# Fitting a nanobody to the phosphocarrier protein HPr

A phenylalanine sits beside a proline in a loop of HPr, a phosphocarrier protein from Bacillales, offering an aromatic ring to any partner that approaches. Around it, helices present small polar, hydrophobic and charged side chains. This surface is the target for a nanobody binder.

The target sequence: MEKSFKITTAEGLHARPATILVSSVSPFTASVELLYNNKSVNLKSIMGVMAQAVPAGAVVTISANGTDAEELISKVTEVIISQGLGEEC

The starting nanobody: QVQLQESGGGLVQAGGSLRLSCAASGTSIEFFDAGWYRQAPGKERELVASITFLGSTDYADSVKGRFTISRDNAKNTVYLQMNSLKPEDTAVYYCAVKTAVNSDWDTAKKYWGQGTQVTVSS

Nothing here is measured in a lab: every structure is a prediction, and each effect is judged from the computed interface. Residues are numbered sequentially along each chain, not by an antibody scheme.

At the start, the binder's CDR1 loop lays Phe31 against HPr's Ile20, Ser23, Ser24, Val79 and Gln83, with a backbone hydrogen bond to Lys75. The binder's Phe32 meets HPr's Ser24, Pro27, Phe28 and Lys75, and its Glu30 forms a salt bridge with HPr's Arg16. CDR2 and CDR3 reach the target helix carrying Glu71 and Glu78.

Each variant is built from, and compared with, the best design so far, called the incumbent. All swaps are in the binder.

## The CDR1 rings and their neighbours

What happens with T27S + F31H + T99E? The variant is predicted to impair binding severely, and the starting design remains the incumbent. No reliable complex emerges, so only the old contacts offer clues. Histidine is more polar than the phenylalanine that meets HPr's Ile20 and Val79, and serine offers HPr's Pro27 less surface. Glutamate replaces a threonine that hydrogen-bonds to HPr's Glu71, which could set like charges together.

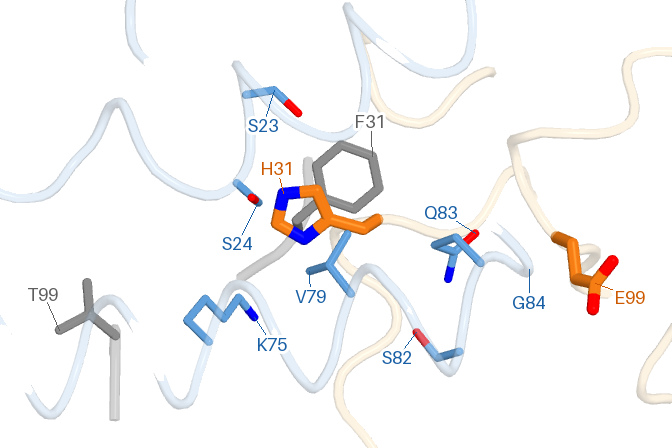
F31H and T99E with target Ser23, Ser24, Lys75 and Val79, showing old side chains in gray, new ones in orange and target residues in blue. These views use one predicted model apiece and draw its polar contacts as dashes; some don't hold up in repeat predictions, and the text doesn't count them.

How does F32Y + L54F + V101T fare? Predicted affinity is far lower, and the nanobody cannot be placed with confidence. The binder's Leu54 only grazes HPr's Gln83, but the other swaps add hydroxyls at close contacts: position 32 by the target's Pro27 and Phe28, and position 101 by its Ser74, Lys75 and Glu78. Burying a hydroxyl without a partner is costly, which may matter here.

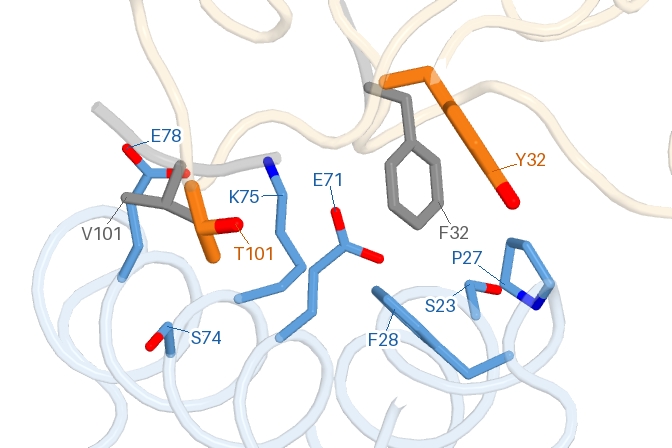
V101T and F32Y with target Pro27, Phe28, Ser74, Lys75 and Glu78.

What about F31L + F32L? The modelled interaction gets much weaker, leaving no dependable binding geometry. Leucine is still hydrophobic, but it is smaller than phenylalanine and has no flat face. This suggests that at least one of these positions needs more than greasiness to fit the target surface between Ile20 and Phe28.

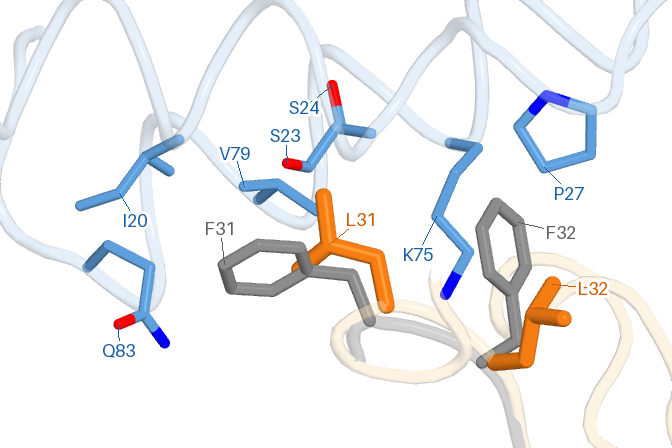
F31L and F32L with target Ile20, Ser24, Pro27, Lys75 and Val79.

## Along the target's Glu71 and Glu78 helix

Where does L54V + A100I + Y111F lead? It is expected to reduce affinity sharply, and the model finds no convincing arrangement. The binder's Leu54 and Tyr111 have only glancing contacts, while its Ala100 makes a backbone hydrogen bond to HPr's Glu71. A bulky, branched isoleucine could disturb that close approach, although the swaps cannot be separated.

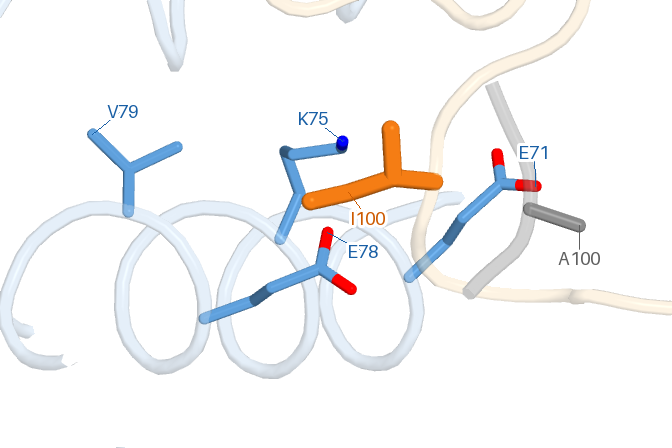
A100I with target Glu71, Lys75, Glu78 and Val79.

And F32L + F53L + L54V? This variant is predicted to diminish binding greatly, again without a trustworthy structure. All three side chains shrink. The binder gives up the ring that meets HPr's Pro27 and Phe28 and the one that lies on HPr's Glu78, so lost contact surface is a plausible cause.

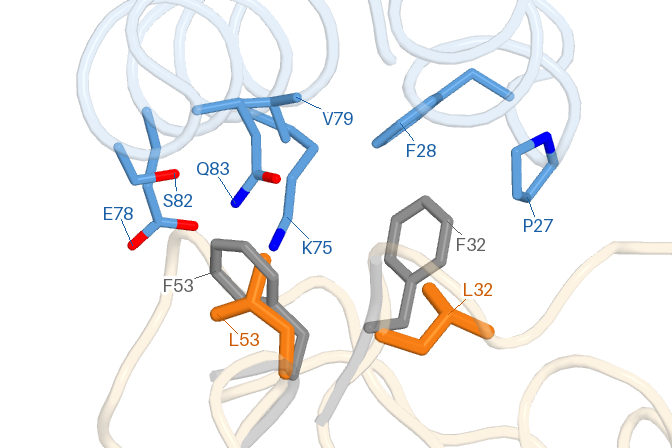
F32L and F53L with target Pro27, Phe28, Glu78 and Ser82.

What comes of F53W + T99L + Y111I? It is predicted to improve binding and becomes the incumbent, carrying all three swaps forward. The binder's Trp53 keeps the contact with HPr's Glu78, adds a hydrogen bond to it and extends to Ser82. That suits tryptophan, which has a broader ring than phenylalanine and an NH to donate.

The binder's Leu99 loses threonine's hydrogen bond to HPr's Glu71 but stays against Phe28, a natural partner for a hydrocarbon side chain. The binder's Ile111 skims HPr's Pro27, as tyrosine did. Tryptophan makes the most visible addition, but the credit belongs to the set.

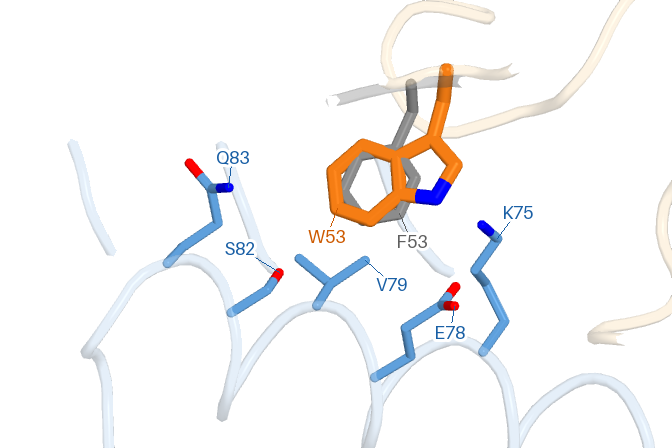
F53W with target Lys75, Glu78, Ser82 and Gln83.

## Around the target's Pro27 and Phe28

How does the new incumbent respond to S28N + F32P + V101I? Predicted affinity falls steeply, and no clear docking position remains. The binder's Ser28 is peripheral, brushing HPr's Ser23 and Pro27. Proline, however, removes the ring at position 32 and constrains the CDR1 backbone, while isoleucine may crowd the spot valine fills beside HPr's Lys75.

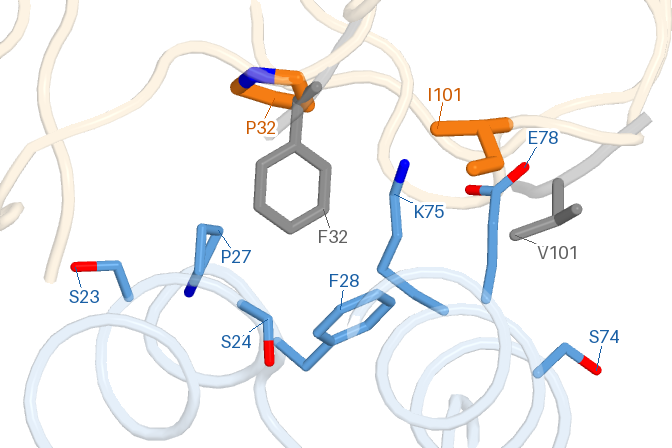
V101I and F32P with target Pro27, Phe28, Ser74, Lys75 and Glu78.

What does T27S + I111Y do? The modelled interaction becomes far weaker, with no credible complex. The binder's Thr27 rests on HPr's Ser26 and Pro27, and serine lacks its methyl group. Position 111 simply regains its original tyrosine, at a marginal contact with HPr's Pro27. These contacts do not explain so large a loss.

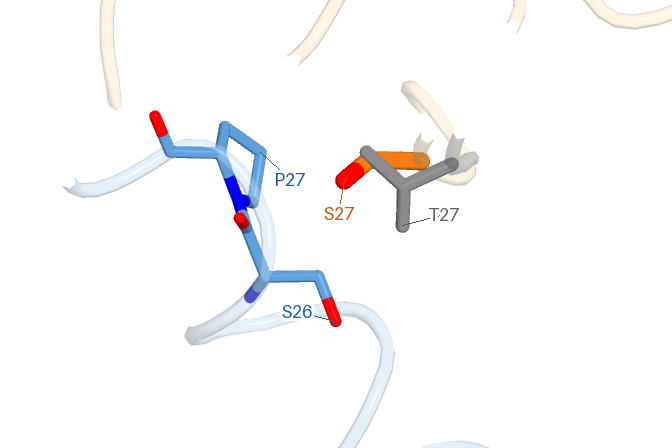
T27S with target Ser26 and Pro27.

Next, what of F31L + F32Y + A100P? It is predicted to impair binding heavily, and the binder's placement becomes uncertain. Both CDR1 phenylalanines change, putting their fit around HPr's Ile20, Val79 and Phe28 at risk. The binder's Ala100 now only skims HPr's Glu71, but proline could still reshape CDR3.

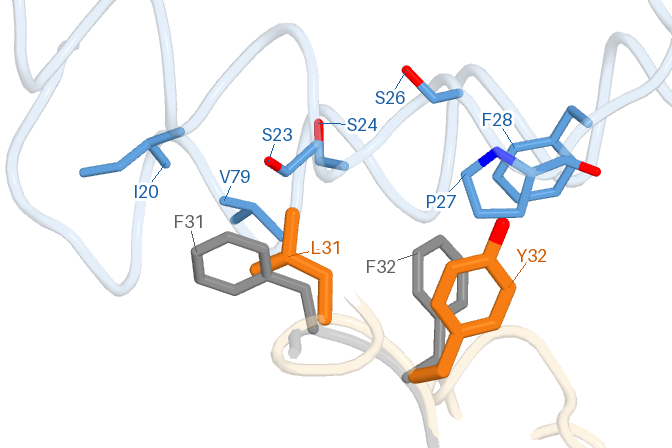
F31L and F32Y with target Ile20, Ser23, Pro27, Phe28 and Val79.

What follows from F32W + V101F? Affinity is expected to drop a long way, and the prediction settles on no reliable orientation. Both side chains grow, and both of the originals touch HPr's Lys75. They may already fill the space on either side of it, leaving little room for larger rings.

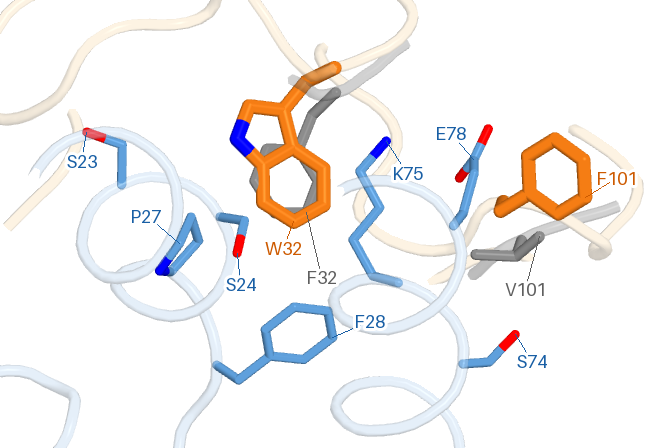
F32W and V101F with target Pro27, Phe28, Lys75 and Glu78.

How about F31S + V101I? Predicted affinity is much lower, without a well-defined complex. Serine could in principle keep the backbone hydrogen bond to HPr's Lys75, but it cannot span Ile20 and Val79 as the binder's Phe31 does. Isoleucine at position 101 is again a possible contributor.

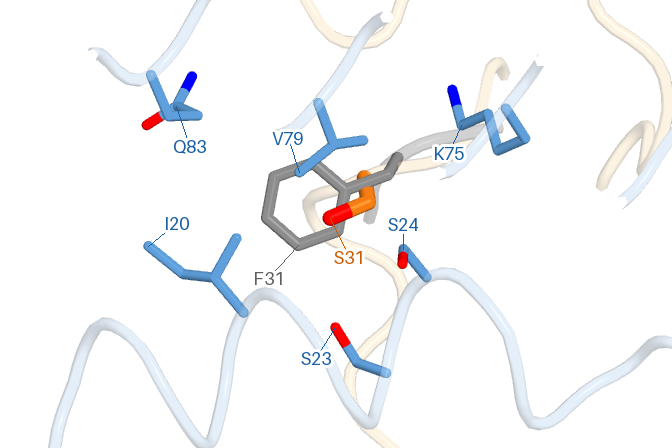
F31S with target Ile20, Ser23, Lys75, Val79 and Gln83.

What is the effect of S28T + F31E + F32L? The variant is predicted to diminish binding substantially, and the nanobody docks differently. Its Glu31 makes a backbone hydrogen bond to HPr's Asn42 and touches Ser45, which the binder's Leu32 just grazes. The binder's Thr28 has no consistent partner. With both rings gone and a charge in place of one, CDR1 apparently no longer suits its original site.

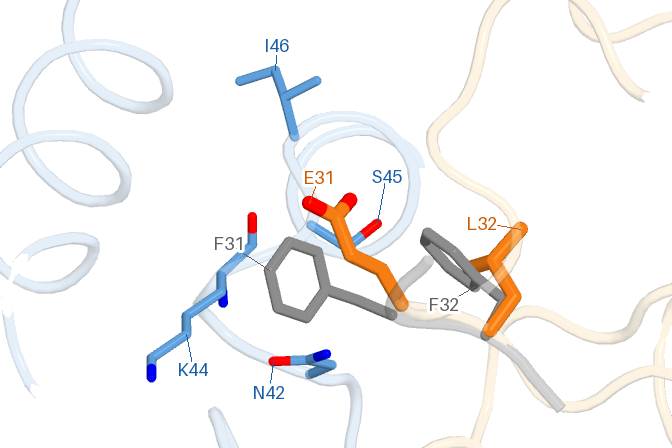
F31E and F32L with target Asn42, Lys44, Ser45 and Ile46.

And what of T27I + F31Y + L99F? The modelled interaction gets weaker, though it does not collapse, and the incumbent stays. The binder's Tyr31 keeps HPr's Ile20, Ser23 and the backbone bond to Lys75, but loses Val79 and Gln83, perhaps because the hydroxyl shifts the ring. The binder's Ile27 keeps HPr's Pro27 but loses Ser26, and its Val2 slips off Pro27. The binder's Phe99 reaches HPr's Pro27 as well as Phe28, so a contact gained need not mean a better design.

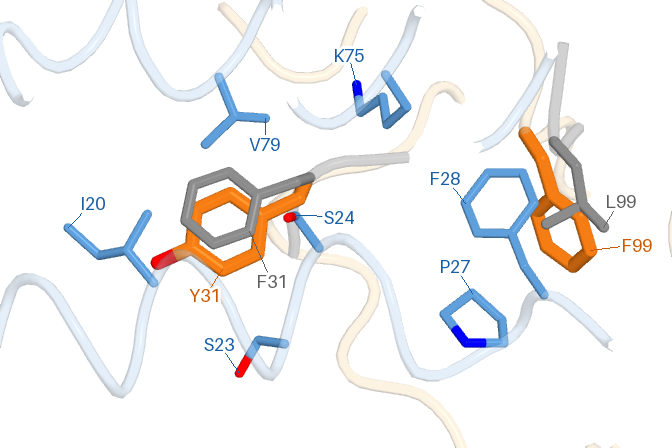
F31Y and L99F with target Ile20, Ser23, Pro27, Phe28 and Val79.

## CDR3 and the edges of the site

What happens under F32Y + L99I? It is expected to reduce affinity greatly, and no firm placement survives. Both of the binder's original residues press on HPr's Phe28, so an added hydroxyl and a relocated branch alter the same patch. Every variant so far with Tyr32 has fared badly, though always in company with other swaps.

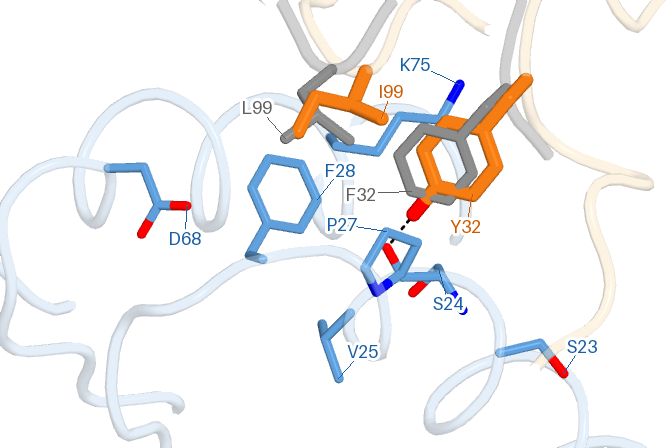
F32Y and L99I with target Ser24, Pro27, Phe28 and Lys75.

How does S28N + F31K + L99M turn out? Predicted affinity is far lower, and the modelled complex is too uncertain to read. Lysine brings a positive charge to a position that faces HPr's Ile20 and Val79 and lies near Lys75, a plausible mismatch. Methionine keeps position 99 hydrophobic and asparagine changes a fringe contact, but neither can be judged separately.

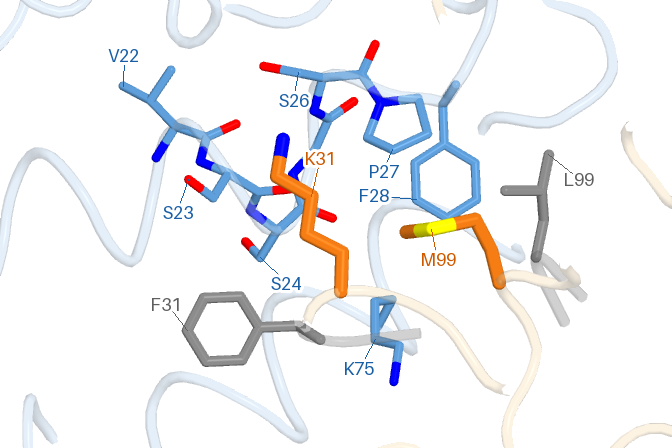
F31K and L99M with target Ser23, Ser24, Pro27, Phe28 and Lys75.

Where does W53F + L99D + I111Y leave things? It is predicted to impair binding drastically, with no dependable structure. Two swaps restore starting residues, and Phe53 cannot donate tryptophan's hydrogen bond to HPr's Glu78. Aspartate puts a negative charge where the binder's Leu99 covers HPr's Phe28, not far from Glu71, which is probably unfavourable.

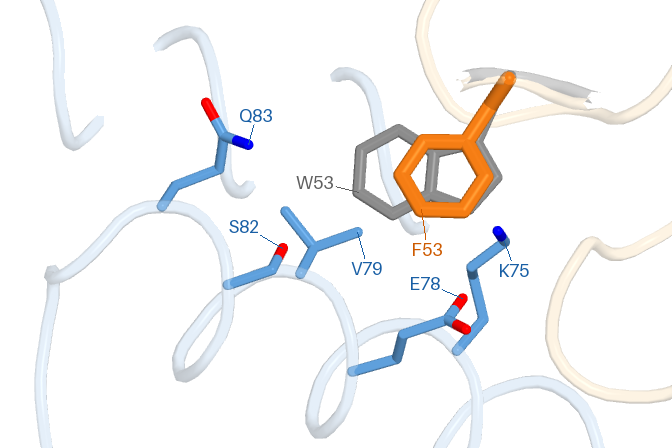
W53F with target Lys75, Glu78, Ser82 and Gln83.

What does L99M + K109Y bring? It is predicted to boost binding, and both swaps pass into a new incumbent. The binder's Met99 touches HPr's Pro27 as well as Phe28, consistent with a longer, flexible chain moulding to both rings. Its Tyr109 trades lysine's salt bridge with HPr's Asp68 for a hydrogen bond, and also lies against Asp68 and Glu71. Tyrosine can thus supply both a polar partner and a broad surface.

Elsewhere, the binder's Trp53 gains HPr's Gln83 and its Val2 loses HPr's Pro27. Neither swap is isolated, but methionine's presence here suggests that the earlier loss with L99M came from its companions.

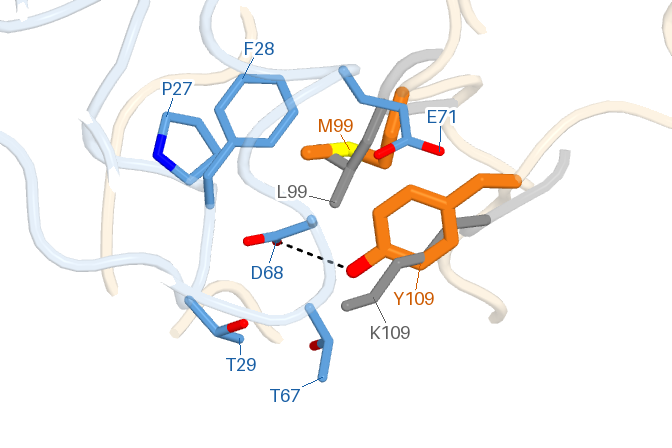
L99M and K109Y with target Pro27, Phe28, Asp68 and Glu71.

What about T27S + M99E? The modelled interaction is much weaker, and the binder has no assured position. Serine trims the contact with HPr's Ser26 and Pro27, while glutamate sets a charge against Pro27 and Phe28. Each acidic residue tried at binder position 99 accompanies a large loss, as does each T27S, so either could be responsible.

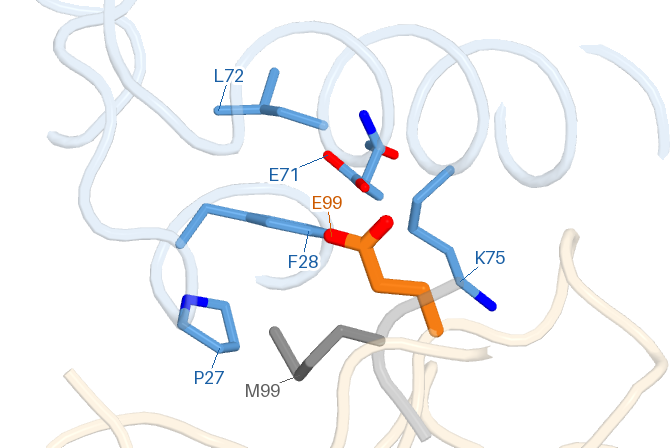
M99E with target Pro27, Phe28, Glu71 and Lys75.

How does W53R + V101R perform? It is expected to reduce affinity markedly, and no persuasive complex forms. Both binder positions touch HPr's Glu78, so arginine might seem a natural partner. Yet these swaps give up a broad ring and a compact hydrophobic contact, and they bring positive charge near HPr's Lys75. A nearby acid seems not to be reason enough for adding a base.

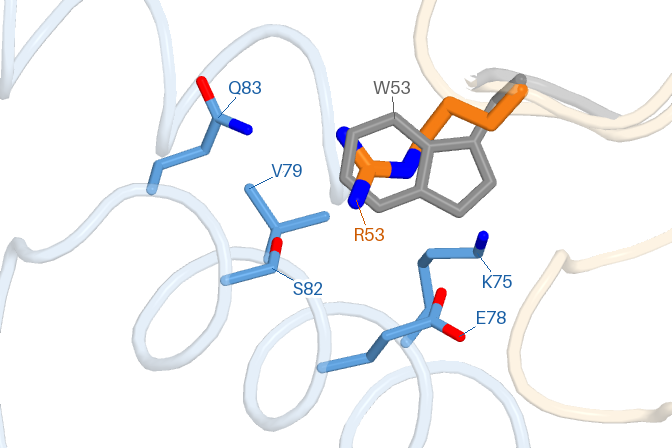
W53R with target Lys75, Glu78, Ser82 and Gln83.

## What HPr wants from a binder

The best design differs from the start by F53W + T99M + K109Y + Y111I. Its predicted binding is far stronger than the starting nanobody's, and its interface is modelled with moderate confidence.

Its sequence: QVQLQESGGGLVQAGGSLRLSCAASGTSIEFFDAGWYRQAPGKERELVASITWLGSTDYADSVKGRFTISRDNAKNTVYLQMNSLKPEDTAVYYCAVKMAVNSDWDTAYKIWGQGTQVTVSS

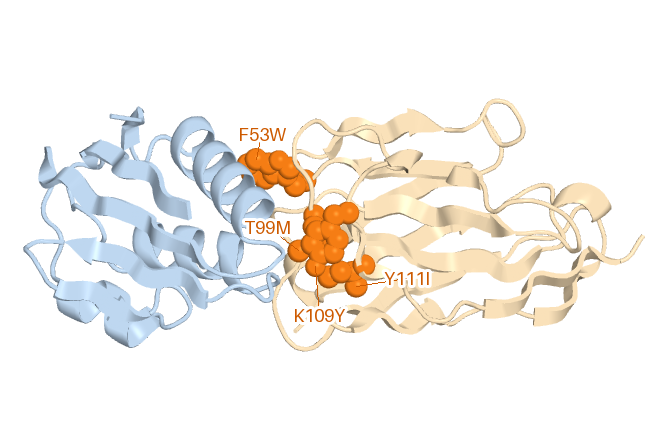
The whole final complex, with the target in pale blue, the binder in pale orange and the side chains that differ from the start as orange spheres.

The predictions favor phenylalanine at binder positions 31 and 32, the first against HPr's Ile20, Ser23 and Val79, the second against Ser24, Pro27, Phe28 and Lys75. They also favor keeping the binder's compact Thr27 by HPr's Ser26 and Pro27, and its Val101 by Ser74, Lys75 and Glu78. Every variant that alters one of these positions does worse, although none changes just one residue.

Around that core, they favor aromatic hydrogen-bond donors facing the target's acids: the binder's Trp53 at HPr's Glu78 and its Tyr109 at Asp68. Binder position 99 appears best served by a flexible hydrophobic chain, such as methionine, over HPr's Pro27 and Phe28. Ile111 is carried along with no clear role of its own.

The changes to avoid, as far as these combined swaps can show, are resizing or adding polarity to the CDR1 rings, putting an acid at position 99, adding bulk at position 101 and placing arginines at positions 53 and 101.